# Reading a nanobody interface on KhpA

The target, the RNA-binding protein KhpA (possibly one domain of it): MKNLLEFILIHLVEHPEDVSIEERENGDTTEFIIHVHAEDMGRVIGKGGSVIHAIRNISRIRAVKEGIRARVIVEDQEPTQQASEDQSSETPSDET

The starting binder, a nanobody: EVQLVESGGGLVQAGGSLRLSCVASGISLENSITAWYRQPPGNERDWVATIVKKNTDYADSVKGRFTVSRDNAKNTLYLQMNSLEPEDTATYYCWDMDNDIWGQGTLVTVSS

Modelled complex:
């Protein structure tokens, strides 16, 4: 869920204007690609990856509630949006 | 299928250096959130370092001594450990956060 991720991120970062979420289909999984300013990557990741781990856990719970398969990916400061996609289909099952 | 395999552990003297490797299959580490953890004998797993894209972060206890890196062509995560101390003795694990997959671990023993 794109709006949930955007809401969380804009409250964590120093550069909310650089926050974007790219949505991409990969088989039966929707990929949500997080773009933030390079200076904000440390805030998004957190000590030991604790913050990005928490974000991914919240997103997984939300995705189950919406009946979708989702994967949250973090990208560098250079947005690599508009990737032409290859269709890969294998994903682990989730809990509903 | 995702698998992580650590290697490079062994016995090393205090003040020495060691490089650990974690080879991944079934995923690309380039876009993954991957970390090194360690488990001292009889203790819980402690975070050591995290790498996400080109960003690295370290536990205070290893900062300045350990360096995490990734070789995307070999799909391999590395941990360069310098100035090793007996307290660094542990089983070291790599972890892929996206799939919640751990490697089998590699034992590092630092003798005085």
């Amino acid at each position: 869920m794109k709006n949930l991720l955007e809401f969380i991120l804009i409250h964590l970062v120093e550069h909310p204007e650089d926050v974007s979420i790219e949505e991409r289909e990969n088989g039966d999984t929707t990929e949500f690609i997080i773009h933030v300013h390079a200076e904000d990557m440390g805030r998004v990741i957190g000590k030991g990856g604790s913050v990005i781990h928490a974000i991914r856990n919240i997103s997984r719970i939300r995705a189950v509630k919406e009946g979708i398969r989702a994967r949250v990916i973090v990208e560098d400061q250079e947005p690599t949006q508009q990737a032409s996609e290859d269709q890969s289909s294998e994903t682990p099952s989730d809990e509903t | 299928e995702v698998q992580l395999v650590e290697s490079g552990g062994g016995l090393v003297q205090a003040g020495g250096s060691l490089r650990l490797s974690c080879v991944a299959s079934g995923i690309s580490l380039e876009n993954s959130i991957t970390a090194w953890y360690r488990q001292p004998p009889g203790n819980e797993r402690d975070w050591v370092a995290t790498i996400v894209k080109k960003n690295t972060d370290y536990a205070d206890s290893v900062k300045g001594r350990f360096t995490v890196s990734r070789d995307n062509a070999k799909n391999t995560l590395y941990l360069q450990m310098n100035s090793l101390e007996p307290e660094d003795t542990a089983t070291y694990y790599c972890w892929d956060m996206d799939n919640d997959i751990w490697g089998q671990g590699t034992l590092v023993t630092v003798s005085s």

The site on KhpA spanned helical residues from A38 to R60, the loop K47–G49, and a strand from R71 to E75 leading into D76. Both chains are numbered sequentially, without antibody numbering. All structures and outcomes here were computed, and none was confirmed by experiment.

## The nanobody's loops and the target's helices

The first step changed the binder's CDR1 and CDR3 with N31F/N99Q. The starting design had no reliable pose, so neither asparagine had known partners. The predicted verdict was destabilizing for binding. The variant also lacked a reliable pose, leaving no contacts to explain why.

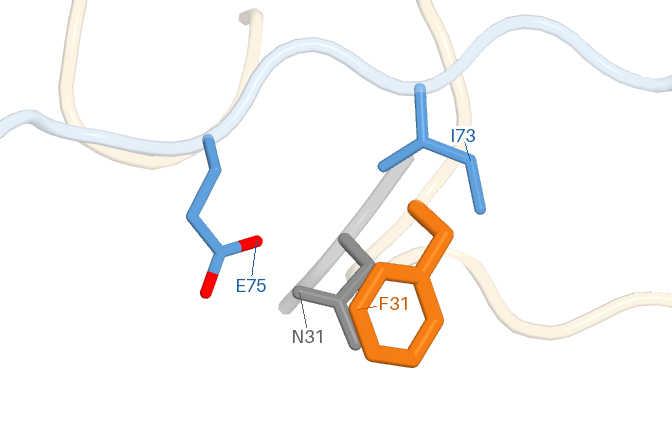
N31F near target I73 and E75, with the old side chain gray, the new one orange and target residues blue. In every panel, a dashed line is a polar contact in that particular model; the discussion ignores those that don't recur across predictions.

Next came N55Y/M97E, in CDR2 and CDR3, again at positions without known partners. Predicted binding improved greatly, and both changes were kept. A defined pose appeared, with Y55 resting on target G42 and I45. E97 hydrogen-bonded to target H53 and formed salt bridges with R56 and R60. An acid suits that basic surface, though the two changes share the credit.

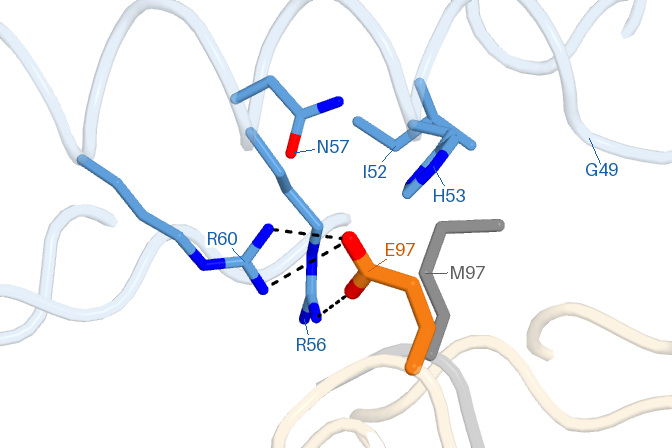
M97E with target H53, R56 and R60.

D57T/E97Q replaced that glutamate along with CDR2's D57, which hydrogen-bonded to the backbone of target G48. In predicted binding, this was a long step backward from the running best. No dependable pose remained. Glutamine keeps glutamate's shape without its charge, so lost salt bridges may have mattered, as may the change at 57.

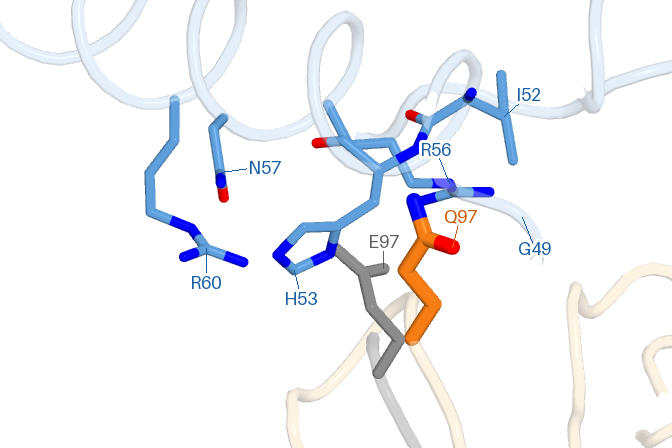
E97Q with target H53, R56 and R60.

D57Y then changed only the aspartate bonded to target G48. The modelled hold on the target became much looser, and the pose was lost. This arrangement may have depended on the aspartate's hydrogen bond.

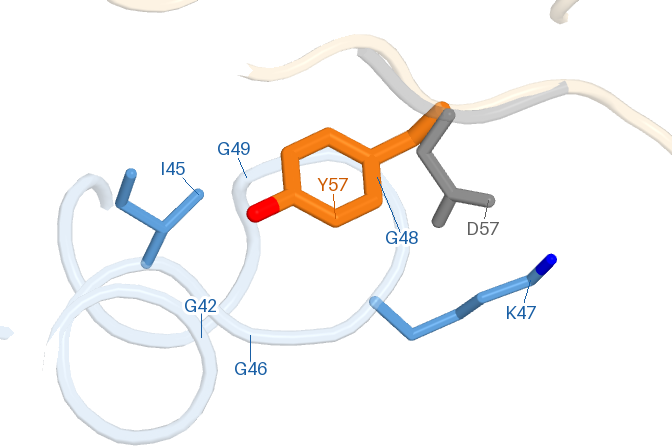
D57Y laid onto the earlier pose, beside target I45, K47 and G48.

D57V/E97F/D98E/D100N changed both of those acids and two more in CDR3. D98 had formed salt bridges with target R56 and R71, while D100 had no steady partner. Predicted affinity sank far below the running best, with no trustworthy pose. Stripping negative charge from a binder facing arginines was a plausible cause.

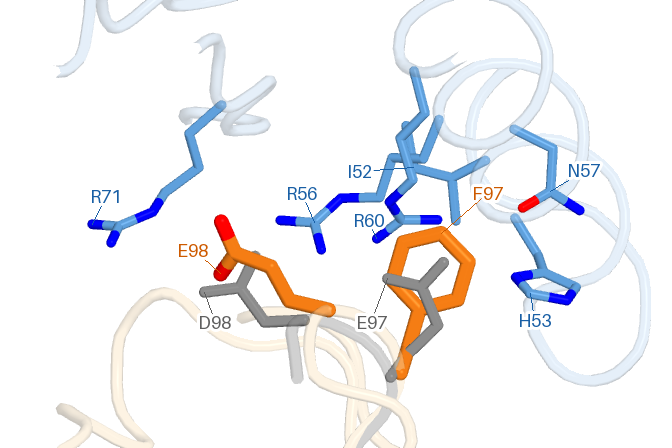
E97F and D98E laid onto the earlier pose, near target H53, R56, R60 and R71.

Y55R/D57L/Y58K/E97P altered the residues contacting target G42 and I45, G48, K47, and the H53–R60 stretch, respectively. The computed verdict was strongly destabilizing, and the binder had no settled position. New positive charges may have been repelled, and proline can neither form salt bridges nor donate a backbone hydrogen bond.

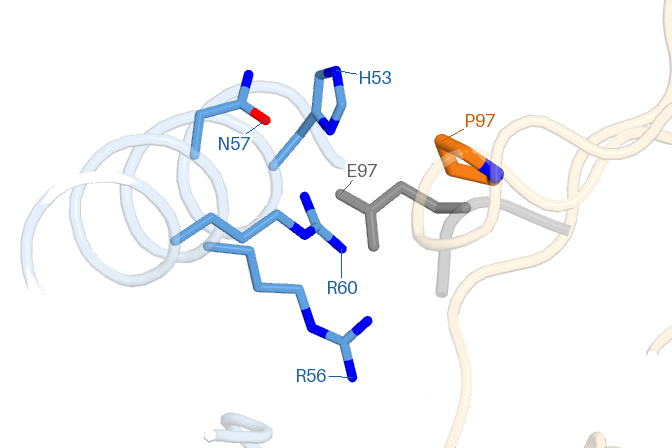
E97P laid onto the earlier pose, near target H53, R56 and R60.

## Around the target's strand

S32D/K54H changed a CDR1 serine that grazed target R56 and a CDR2 lysine that grazed D76. Predicted binding deteriorated sharply. D32 gained a salt bridge with target R71, and H54 hydrogen-bonded to D76 and touched E78. However, binder I33 and W95 left target H53, and binder T50 lost its hydrogen bond to G48. The peripheral gains apparently came at the center's expense.

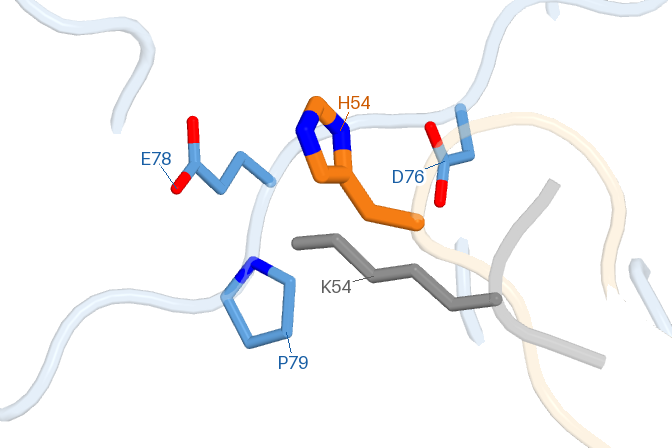
K54H with target D76, E78 and P79.

D98E lengthened the CDR3 acid that bridged target R56 and R71. In modelled binding, it fell short of the running best. E98 kept R71 and added a backbone hydrogen bond to R60, but lost R56. Binder I33 and T50 also lost their contacts with H53 and G48, suggesting that the longer side chain fitted this pose poorly.

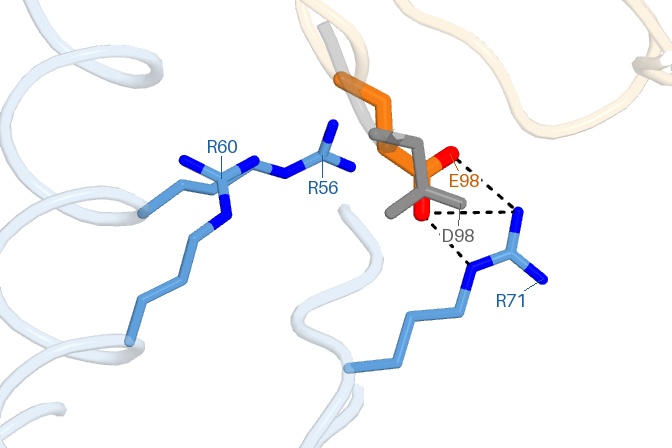
D98E with target R56, R60 and R71.

T34I/V52F/K54R/D98E combined that change with three others. Binder T34 had no steady partner, V52 lay against target I45, and K54 brushed D76. The predicted hold became tighter, and all four changes were carried forward.

The pose shifted. F52 spread across target M41, I45, V74 and D76, and E98 bridged both R56 and R71. I34 still had no steady contact, and R54 only skimmed D76 and E78. Binder I33 moved from H53 to I45, and framework Y37 replaced T50 in bonding to the G48 backbone. A large ring covering a mostly hydrophobic patch was an appealing explanation, but V52F was never tested alone.

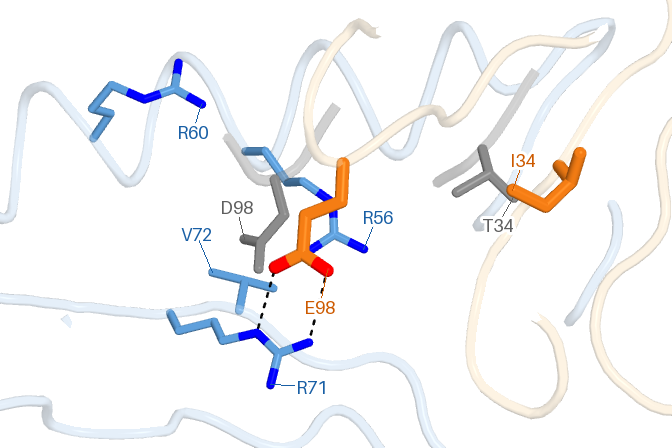
D98E and T34I with target R56, R60, R71 and V72.

## The surface around target H53 and I52

Y55F/E97Y changed the tyrosine lying on target M41, G42 and I45, and the glutamate engaging I52, H53 and R56. Computed affinity dropped far below the running best, and no convincing pose survived. Losing E97's charge seemed a likelier cause than losing Y55's hydroxyl, though the two were not separated.

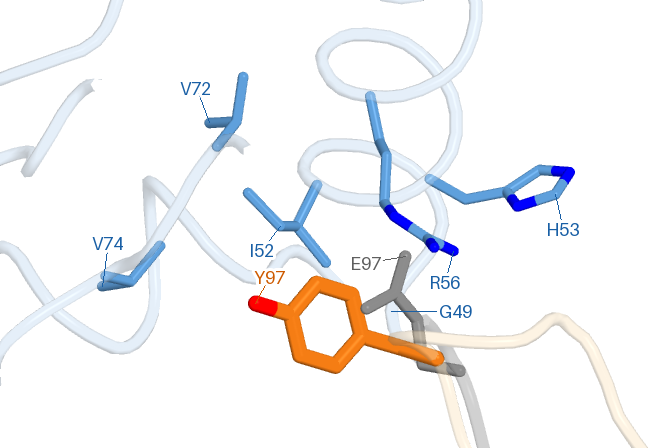
E97Y with target I52, H53 and R56.

W95D/D100S replaced two CDR3 residues that both leaned on target H53. The prediction was strongly destabilizing for binding. Neither replacement kept a steady contact, and the pose moved, pulling binder Y37 and W47 off G48 and F52 off M41. The smaller side chains probably left the histidine poorly covered.

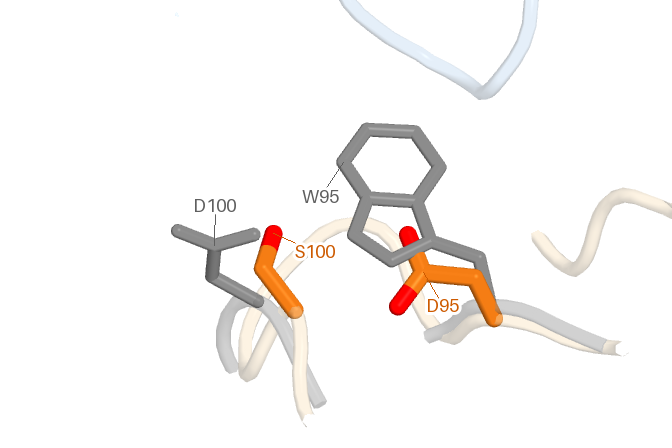
W95D and D100S, with the old binder laid onto the new pose and no target residue close enough to draw.

I33A trimmed the CDR1 side chain nestled against target I45 and I52. Predicted binding deteriorated. Alanine only brushed those residues and G49, and binder E97 lost a hydrogen bond to H53. New contacts formed elsewhere with R56 and G48, but they apparently could not replace the isoleucine's hydrophobic bulk.

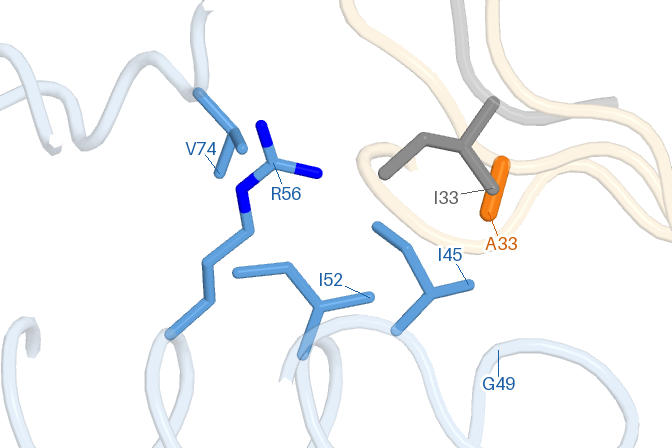
I33A with target I45, G49 and I52.

D100S, now on its own, shortened the residue resting on target H53. In predicted binding, it was a large step backward. Serine hardly reached the histidine, binder W95 lost it too, and E98 lost its salt bridge with R56. D100 may therefore have helped position the rest of CDR3. This loss also meant that the earlier result could not be pinned on W95D.

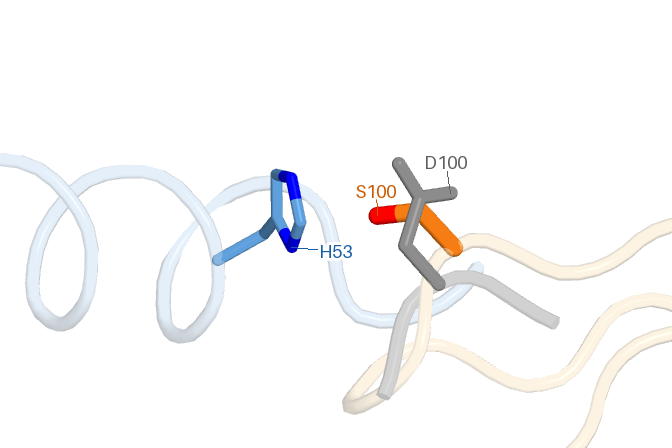
D100S with target H53.

I33S/E98D changed the binder's contacts with target I45 and I52 and with R56 and R71. The modelled hold became far looser, with no reliable pose. A small polar serine probably suited the isoleucines badly, and the shorter acid may have struggled to reach both arginines in the shifted arrangement.

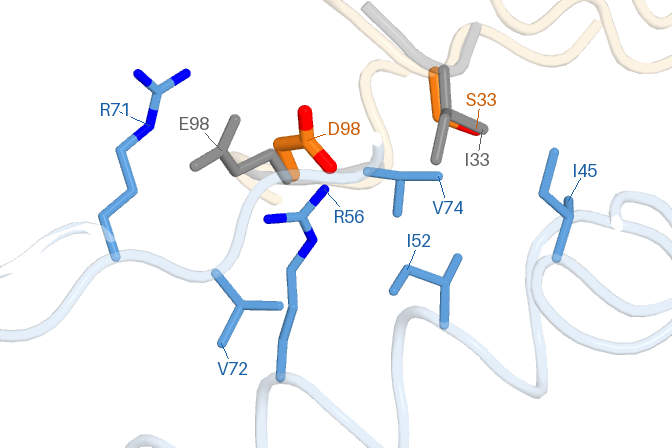
E98D and I33S laid onto the earlier pose, near target I45, I52, R56 and R71.

## CDR2 and the helix around target G42

D57Y was tried again, on a running best in which D57 no longer had a steady partner. Predicted affinity rose, and the change was kept. Y57 lay against target G42 and hydrogen-bonded to its backbone, while binder Y55 moved from G42 and I45 to A38 and D76. Glycine leaves room for a ring to approach a helix closely. The same change had probably cost a useful hydrogen bond before, whereas here there was none to lose.

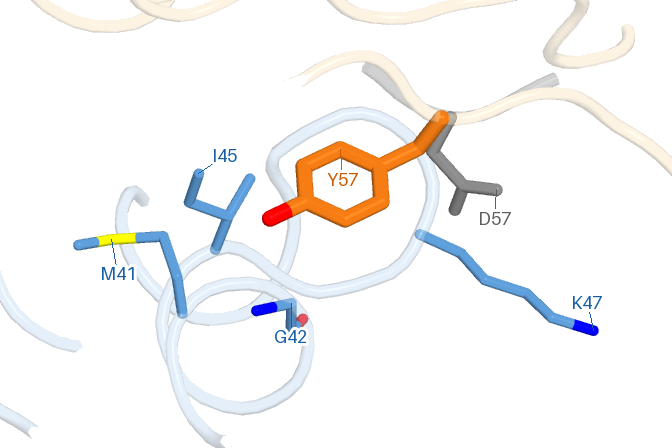
D57Y with target M41, G42 and I45.

I33M/F52L/Y55H/Y57R replaced four residues that together covered target A38, M41, G42, I45, I52, V74 and D76. The computed verdict was heavily destabilizing, and no clear pose emerged. Trading large aromatic rings for smaller or charged groups probably spoiled the packing, though no single change could be blamed.

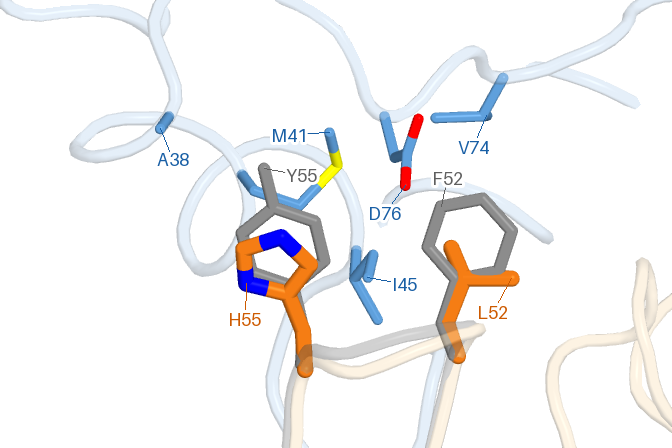
Y55H and F52L laid onto the earlier pose, near target A38, M41, I45, V74 and D76.

## What KhpA wants from a binder

The best design overall carried T34I/V52F/K54R/N55Y/D57Y/M97E/D98E. It had a confidently modelled interface and was predicted to bind far better than the start.

Its sequence: EVQLVESGGGLVQAGGSLRLSCVASGISLENSIIAWYRQPPGNERDWVATIFKRYTYYADSVKGRFTVSRDNAKNTLYLQMNSLEPEDTATYYCWDEENDIWGQGTLVTVSS

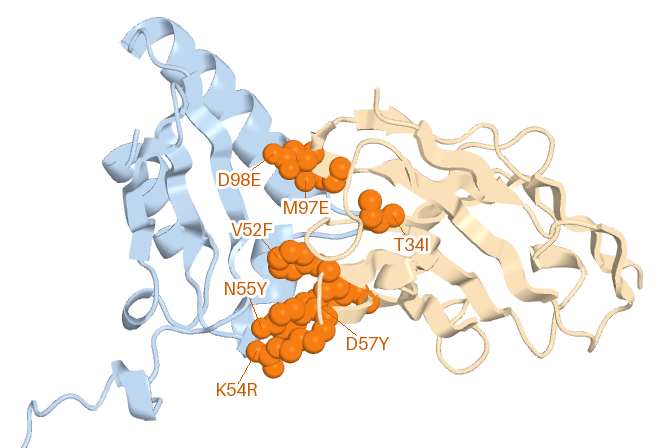
The final complex, with KhpA pale blue, the binder pale orange and side chains that differ from the start as orange spheres.

The predictions favored an acidic CDR3 facing the target's H53, R56, R60 and R71. That meant glutamate at binder position 97, glutamate at 98 in the final pose, and D100 joining W95 against H53.

They also favored hydrophobic bulk at binder 33, against target I45 and I52, and aromatic rings at 52, 55 and 57 over A38, M41, G42, I45 and V74. Framework Y37 and W47 held the target's G48 loop, and binder K53 paired with E75, though none of these three was varied.

The predictions argued against shrinking binder I33 or D100, and every variant that removed E97's charge fared far worse, always alongside other changes. They also disfavored gaining edge contacts while losing central ones. Finally, the preferred side chain depended on its surroundings: D57Y lowered predicted binding in one pose and raised it in another.